Researcher: The binder covers a surface of poxvirus glutaredoxin-1 made of helices, strands and connecting loops, where hydrophobic side chains lie beside acidic ones. It is an antibody Fv, numbered sequentially along each chain.

Target: MAQKFVTDKIKEDRITLFIKEGCPFCKRAIDFLTQRQFRKYKLSIYDIAEFKQEHELRDYFYTSTGANTVPRIFIGLTSIGGYSDMIELYQTGELYDMISVAKC

Starting design: VH: EVQLVESGGGLVQPGGSLRLSCAASGFKLAYQFMHWVRQAPGKGLEWVAYINVYLDEKYYADSVKGRFTISADTSKNTAYLQMNSLRAEDTAVYYCARGNNTGIVRFGGPGPLEYWGQGTLVTVSS VL: DIQMTQSPSSLSASVGDRVTITCRASQSIFFVLAWYQQKPGKAPKLLIYSARRLQSGVPSRFSGSRSGTDFTLTISSLQPEDFATYYCQQGYSLSPTFGQGTKVEIK

Backbone model:
Amino acid sequence: MAQKFVTDKIKEDRITLFIKEGCPFCKRAIDFLTQRQFRKYKLSIYDIAEFKQEHELRDYFYTSTGANTVPRIFIGLTSIGGYSDMIELYQTGELYDMISVAKC
Amino acid sequence: EVQLVESGGGLVQPGGSLRLSCAASGFKLAYQFMHWVRQAPGKGLEWVAYINVYLDEKYYADSVKGRFTISADTSKNTAYLQMNSLRAEDTAVYYCARGNNTGIVRFGGPGPLEYWGQGTLVTVSS
Amino acid sequence: DIQMTQSPSSLSASVGDRVTITCRASQSIFFVLAWYQQKPGKAPKLLIYSARRLQSGVPSRFSGSRSGTDFTLTISSLQPEDFATYYCQQGYSLSPTFGQGTKVEIK
């Protein structure tokens, strides 16, 4: 159930965010990825409240990505982690390379 | 303090069976990806199988599919490899390893093998 | 089936040399590539994960890089303890295959 929820939403051609309303790091991730330099890339955002059994979904994130926190960020079909992981990749210049490889 | 200890290796005739055990300590198997990797004498590493213990999802190399079964018993914190219909080419040191799904990972796929046991030798010979 | 082709299969080098080992994937594996070091009679040890990231406790002389489907492990200044066999492994597919290995020997 949780696996299908996630696999139905992530796509090869886009960045996908799993967030929860009211989460400060989720807001920062959204603000960051909606800036002008990222506007040309497809971005899908899903609130985990859409899934009825939230802790089942968080357990699935833990086993599949190494953390159960939000935001969960995907470039194409690969997990890159949360907000701080994304910012670290940006600061090293790797984020653009990964987005380009994923054909976002 | 993560440790993995393999046991159950030995000498077996072709067509025979063995069950390998991987006793884990310092962590709980229930949320882990557990792997078996083998190495024939003087050869490279060959991935054999992994299990996503949380989902009980099992994946096998083509060379062992239908003959080997990976499993986990979370109450004993132990992973297993049941090896049936053994062949001479199955002769190898068998390692168990734990995957780590942090970092850049294919969703639903295995992570890199952060912890390894010391291996147990399986010899298939008449 | 994603095949991982390592080159060279072996090399000889001296302490202090810069050593480069290449691993080529038969199809895209994104950045999902790990490097391992194995010494005789020992279990492999994870060096690099996610193509470029250094595992905790691994010396900074080890680095990884990616160009398309070609991945490179570099040892910037070879030390006596670095004489070993090195393996790459992709984890992008549900069959996480290894390269055939590269043996680094003392010259």

Modeller: All structures and binding effects here are predictions and may be mistaken. I label antibody residues VH or VL; unlabelled residues belong to the target.

Researcher: The first variant combines VH Y54L, VH I104T, VH G108S and VL R53L. VH Y54 lies against D59, Y60 and T63, and VH I104 against M98. VH G108 has no steady contact, and VL R53 grazes L89. What happens?

Modeller: It is far inferior by the score, with no reliable placement on the target. Losing an aromatic ring and putting polar threonine beside M98 may cost packing, but the mutations cannot be separated. The starting design remains the parent sequence, which changes only when a variant beats it.

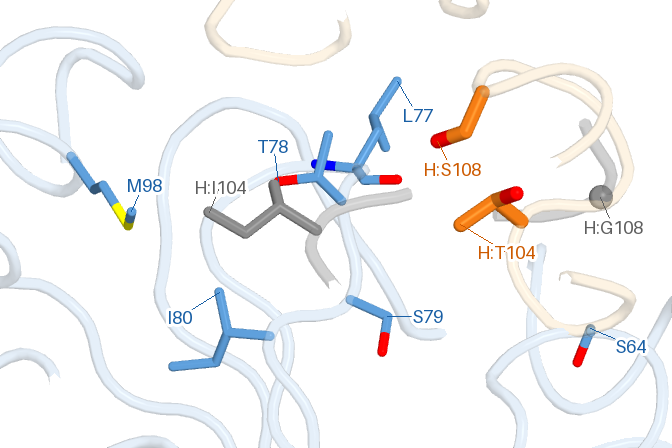
VH I104T and VH G108S are overlaid on the parent's pose near S79, I80 and M98, with old side chains gray, new ones orange and target residues blue. Throughout, dashed lines are the polar contacts of just the one model drawn; the text counts only contacts that most of the models share.

Researcher: What about VH L55M with VH F107R? VH L55 touches Y60. VH F107, in CDR-H3, nestles among V6, T7, I10, Y60, S64, T65 and F74, with a backbone hydrogen bond to L77.

Modeller: The pair is predicted to diminish binding greatly, and its pose is uncertain. A largely hydrophobic pocket is probably a poor home for arginine's charge.

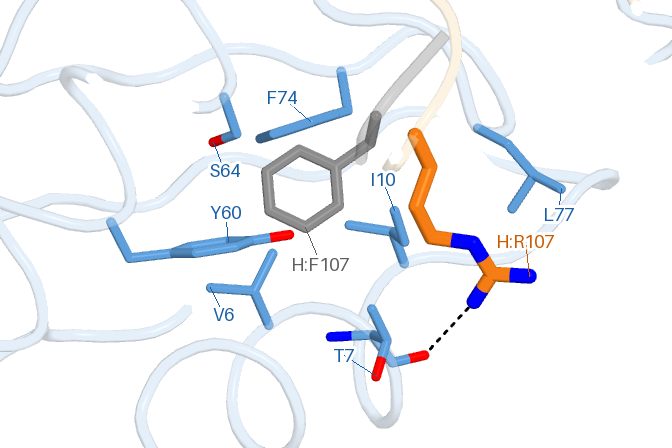
VH F107R is shown with I10, Y60, F74 and L77.

Researcher: And VH Y31R with VL F30I? The CDR-H1 tyrosine rests on Y62 and T63, while the CDR-L1 phenylalanine spans I75, T78, M98, V101 and A102.

Modeller: This variant is disfavored by the calculation. Removing both rings may sacrifice contact area, though there is no dependable structure to confirm that.

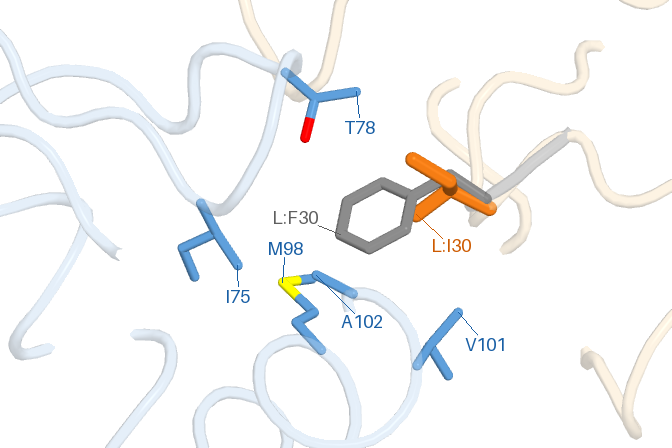
VL F30I is overlaid on the parent's pose beside I75, M98 and V101.

Researcher: How do VH I104L and VH R106I fare? These CDR-H3 positions contact M98 and L77, respectively.

Modeller: They are predicted to be very damaging together, and no clear binding mode emerges. Shifting which positions carry beta-branched side chains might disturb the loop's shape.

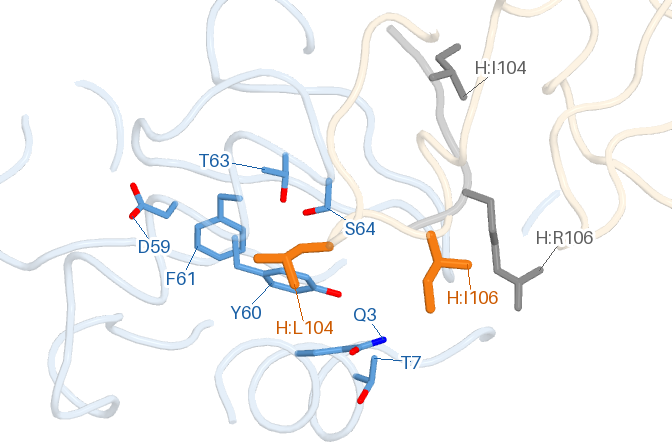
VH I104L and VH R106I are overlaid on the parent's pose, with D59, Y60 and T63 drawn.

Researcher: Take VH R106Y, VH F107P, VL F30G and VL R52S. The old residues meet L77, the I10 pocket, the M98 patch and, through salt bridges, E94 and D97, in that order.

Modeller: The modelled interface deteriorates sharply, leaving no trustworthy pose. Plausible causes abound: proline lacks a backbone NH, glycine has no side chain to pack, and serine cannot form salt bridges.

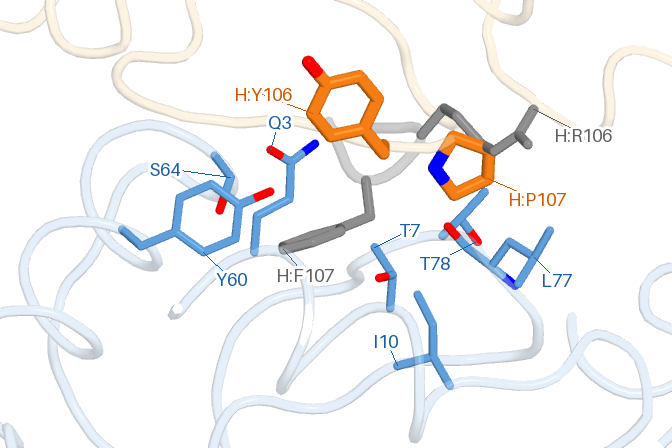
VH F107P and VH R106Y are overlaid on the parent's pose near I10, Y60 and L77.

Researcher: What if VH N52H accompanies VL F30I? VH N52 has no consistent target partner, and VL F30 covers the patch around M98.

Modeller: That is strongly disfavored by the calculation, with the placement unresolved. Histidine might perturb CDR-H2, but the contacts do not explain so large a drop.

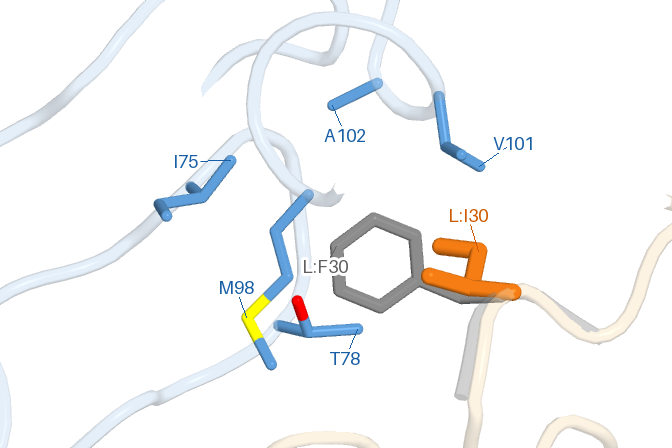
VL F30I is superimposed on the parent's pose with T78, M98 and A102.

Researcher: And VH E57K with VL F30I? The glutamate only brushes Q3, while the phenylalanine sits on that same patch.

Modeller: It is far inferior by the score and has no settled pose. The charge reversal could contribute, but VL F30I has no solo variant for comparison.

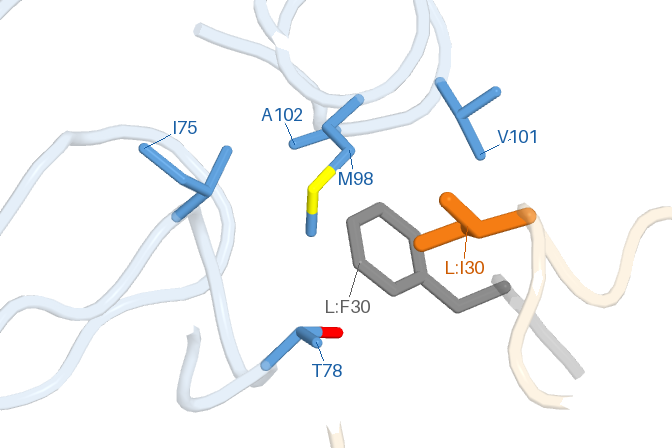
VL F30I appears beside I75, T78 and V101.

Researcher: Consider VL F30L and VL R52E. The first replaces the ring over M98 and V101; the second replaces the arginine paired with E94 and D97.

Modeller: They are predicted to diminish binding severely. The geometry is uncertain, but a glutamate facing those acidic residues would probably be repelled.

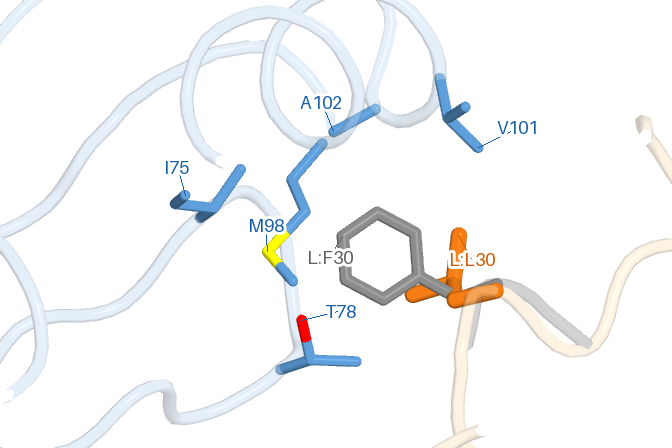
VL F30L is overlaid on the parent's pose near M98, V101 and A102.

Researcher: What do VH I104M and VH R106M do, where the parent sequence touches M98 and L77?

Modeller: The modelled interface deteriorates greatly, and the antibody cannot be placed with confidence. Flexible methionines may hold CDR-H3 less firmly, though that is conjecture.

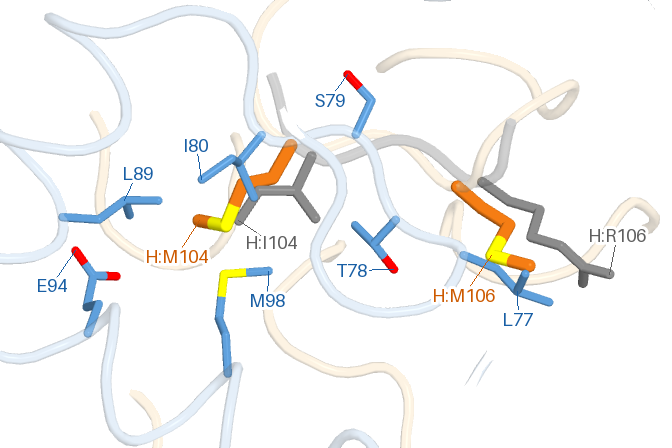
VH I104M and VH R106M are shown with L77, I80 and M98.

Researcher: How about VH Y54I with VL R52F? The tyrosine lies along D59, Y60 and T63, and the arginine bridges to E94 and D97.

Modeller: The combination is predicted to be highly damaging, without a credible pose. It gives up a ring on one helix and charge pairing on another, and either loss could matter.

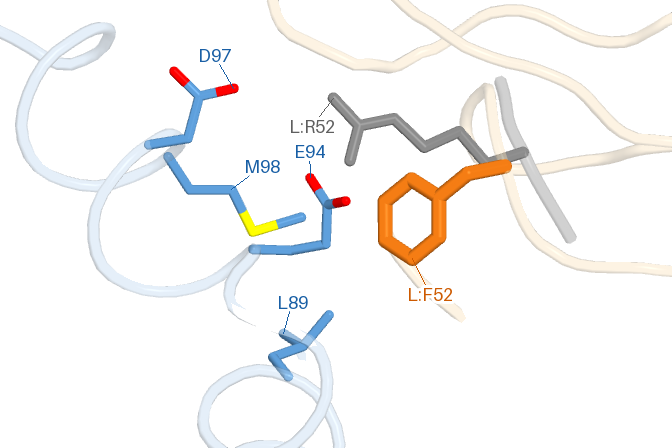
VL R52F is shown with L89, E94 and D97.

Researcher: Now take VH Y31R, VH N101L, VH F107I and VL F30I. VH Y31 touches Y62 and T63, VH N101 skims T63 through G66, VH F107 occupies the I10 pocket, and VL F30 covers the M98 patch.

Modeller: This variant is far superior by the score and becomes the parent sequence, carrying all four mutations forward. VH R31 forms a salt bridge with D59 and touches T63. VH L101 settles against T63 through G66, although VH T102 loses G66. VH I107 contacts I10, Y60, F74 and L77, keeping the backbone hydrogen bond, and VL I30 retains M98 and V101.

VH Y31R and VL F30I are disfavored as a pair, so the rescue points to VH N101L, VH F107I or both. Closer packing by the leucine is one plausible reason.

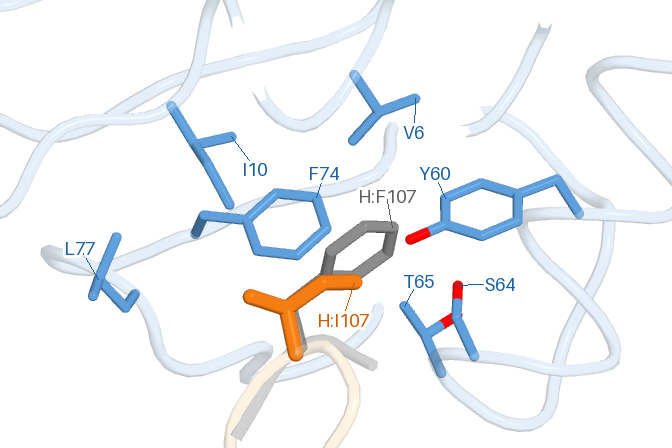
VH F107I is shown among I10, Y60, F74 and L77.

Researcher: From there, what about VH R31Y, VH R106K, VL I30N and VL Y92N? VH R31 pairs with D59, VH R106 leans on L77, VL I30 on M98 and V101, and VL Y92 on T78.

Modeller: The modelled interface deteriorates badly. VH Y31 only grazes Y62 and T63, with the salt bridge gone. VH K106 and VL N30 make faint contact, and VL N92 nothing steady. The losses probably add up, with polar asparagine ill suited to the hydrophobic patch.

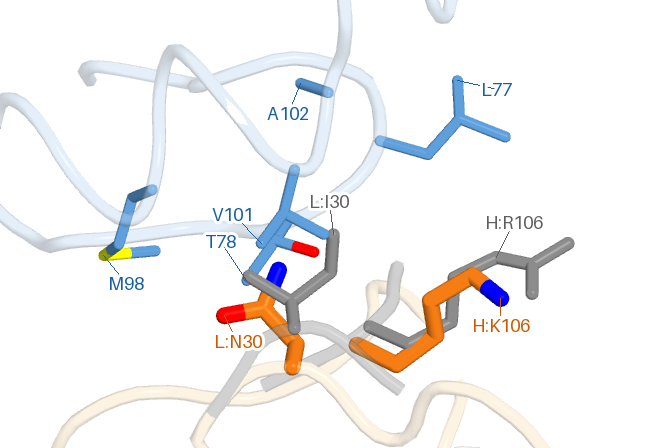
VL I30N and VH R106K are shown with L77, T78, M98 and V101.

Researcher: And VH G103M with VL R53Y? The old residues just reach S79 and L89, respectively.

Modeller: They are heavily disfavored by the calculation, and the pose is undetermined. Such marginal contacts don't explain it; perhaps CDR-H3 needs glycine's small size or backbone freedom.

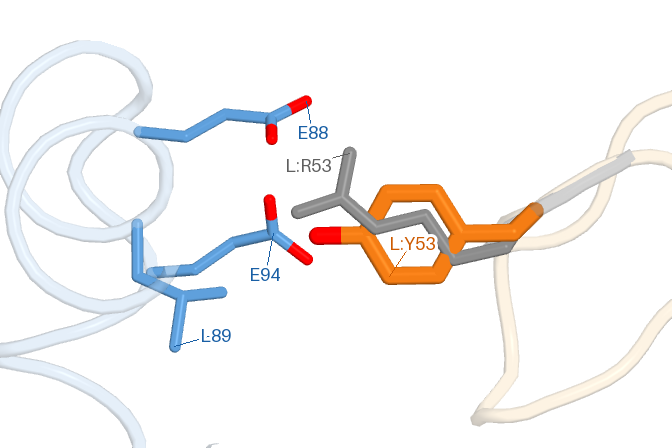
VL R53Y is overlaid on the parent's pose near E88, L89 and E94.

Researcher: What of VH L113I with VL I30L? VH L113 makes no lasting target contact, while VL I30 rests on M98 and V101.

Modeller: The pair is predicted to boost binding, and both mutations enter the parent sequence. VL L30 lies against V101 and A102, and VH I113 still has no steady partner. Leucine may fit that helix better, but an indirect effect from the VH mutation is also possible.

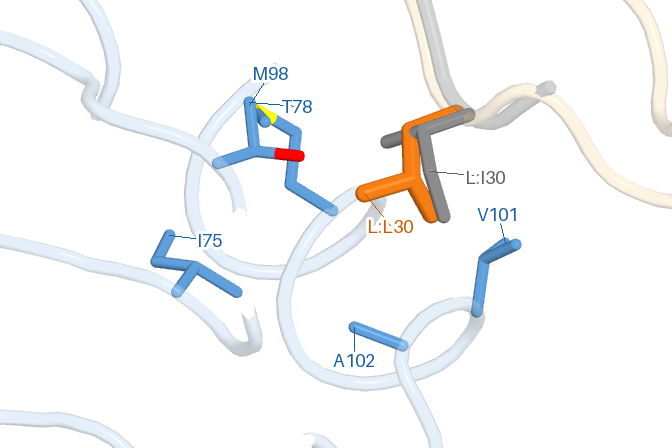
VL I30L is shown with M98, V101 and A102.

Researcher: Consider VH R31H, VH Y54I, VH L101Y and VH V105T. In order, the old residues pair with D59, touch T63, cover T63 through G66, and share a backbone hydrogen bond with S79.

Modeller: This is far inferior by the score, with no reliable arrangement. Mostly neutral histidine likely weakens the charge pairing, and tyrosine may be too bulky for the leucine's site.

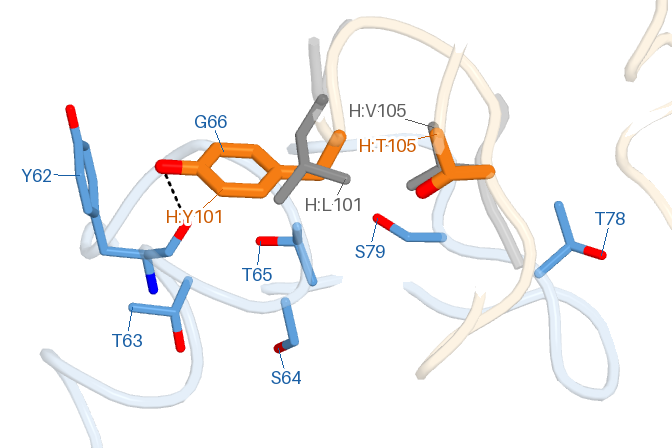
VH L101Y and VH V105T are shown with T63, G66 and S79.

Researcher: How do VH V105N, VL L30R, VL F31Y and VL R52Y fare? VH V105 bonds to the S79 backbone. VL L30 touches V101 and A102, VL F31 lies over E94, D97 and M98, and VL R52 pairs with E94.

Modeller: They are predicted to be very damaging. Yet VH N105 keeps the backbone bond, VL R30 touches V101 and gains a salt bridge to E12, and VL Y31 hydrogen-bonds to D97. VL Y52 meets L89 and E94 without a salt bridge. The new polar contacts apparently fail to repay the lost charge pairing and hydrophobic fit.

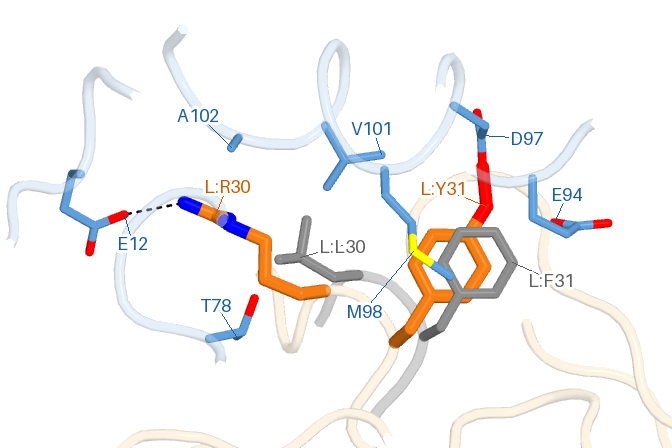
VL L30R and VL F31Y are shown with E12, D97, M98 and V101.

Researcher: What about VH I104L with VL F31L? The isoleucine contacts T78 and M98, and the phenylalanine E94, D97 and M98.

Modeller: The modelled interface improves, so both join the parent sequence. VH L104 reaches I80 and M98, and VL L31 keeps E94 and M98, while VH R31 loses its contact with T63. The leucines may fit together better around M98. The earlier setback involving VH I104L may therefore reflect its partner, VH R106I, or the different background.

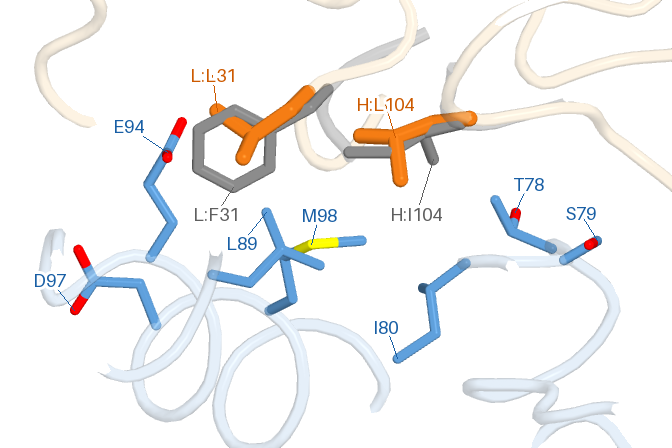
VH I104L and VL F31L are shown with I80, E94 and M98.

Researcher: And VL R53K with VL Y92F? Here the old residues only brush L89 and T78, respectively.

Modeller: They are predicted to be tolerated, with about the same result, and the parent sequence stays unchanged. VL K53 gains a salt bridge to E88, while VL F92 still just grazes T78. A peripheral salt bridge may be worth little because water competes for both charges.

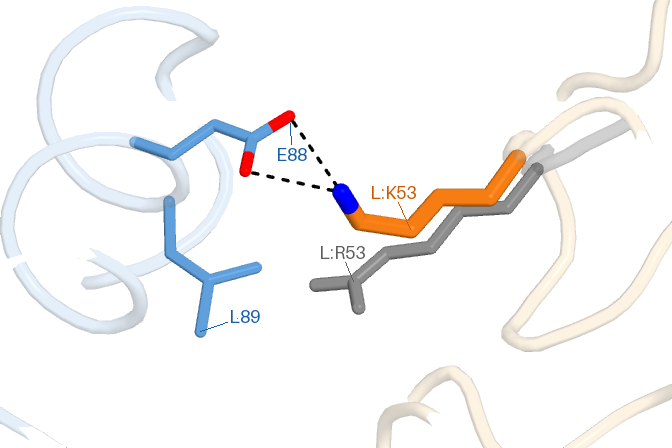
VL R53K is shown with E88 and L89.

Researcher: Which design comes out best overall?

Modeller: It is the one carrying VH Y31R, VH N101L, VH I104L, VH F107I, VH L113I, VL F30L and VL F31L. It is far superior to the start by the score, and its interface is predicted with confidence.

Final design: VH: EVQLVESGGGLVQPGGSLRLSCAASGFKLARQFMHWVRQAPGKGLEWVAYINVYLDEKYYADSVKGRFTISADTSKNTAYLQMNSLRAEDTAVYYCARGNLTGLVRIGGPGPIEYWGQGTLVTVSS VL: DIQMTQSPSSLSASVGDRVTITCRASQSILLVLAWYQQKPGKAPKLLIYSARRLQSGVPSRFSGSRSGTDFTLTISSLQPEDFATYYCQQGYSLSPTFGQGTKVEIK

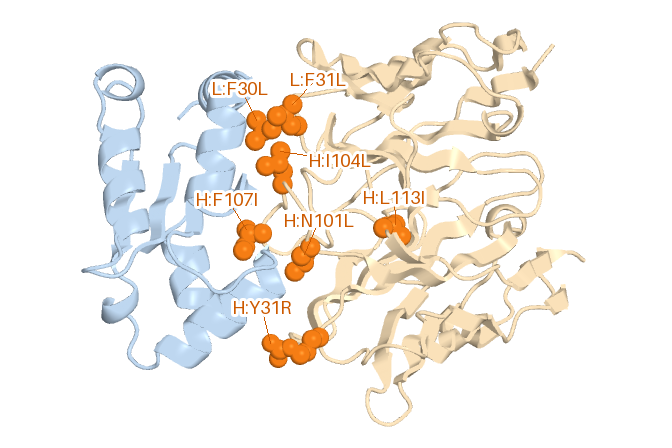
The whole final complex is shown with the target pale blue, the binder pale orange and side chains that differ from the start as orange spheres.

Researcher: So what does this target want from a binder?

Modeller: The predictions favor aliphatic side chains at the center: VH I107 in the pocket of I10, Y60 and F74, VH L101 along T63 through G66, and VH L104, VL L30 and VL L31 around M98. Backbone hydrogen bonds from VH V105 to S79 and VH I107 to L77 anchor CDR-H3, with VH R106 resting on L77.

Around that center, they favor positive charges facing acids: VH R31 with D59, VL R52 with E94, and framework VL R66 with D97. CDR-H2 adds hydrogen bonds from VH Y54 to D59 and VH E57 to Q3, plus VH L55 against Y60.

They disfavor variants with arginine or proline at VH 107, polar residues or glycine at VL 30, or the tested replacements of VH Y54, VH G103, VH R106 and VL R52. Since every mutation comes with others, these preferences are inferred from combinations, and an extra salt bridge is no guarantee of stronger predicted binding.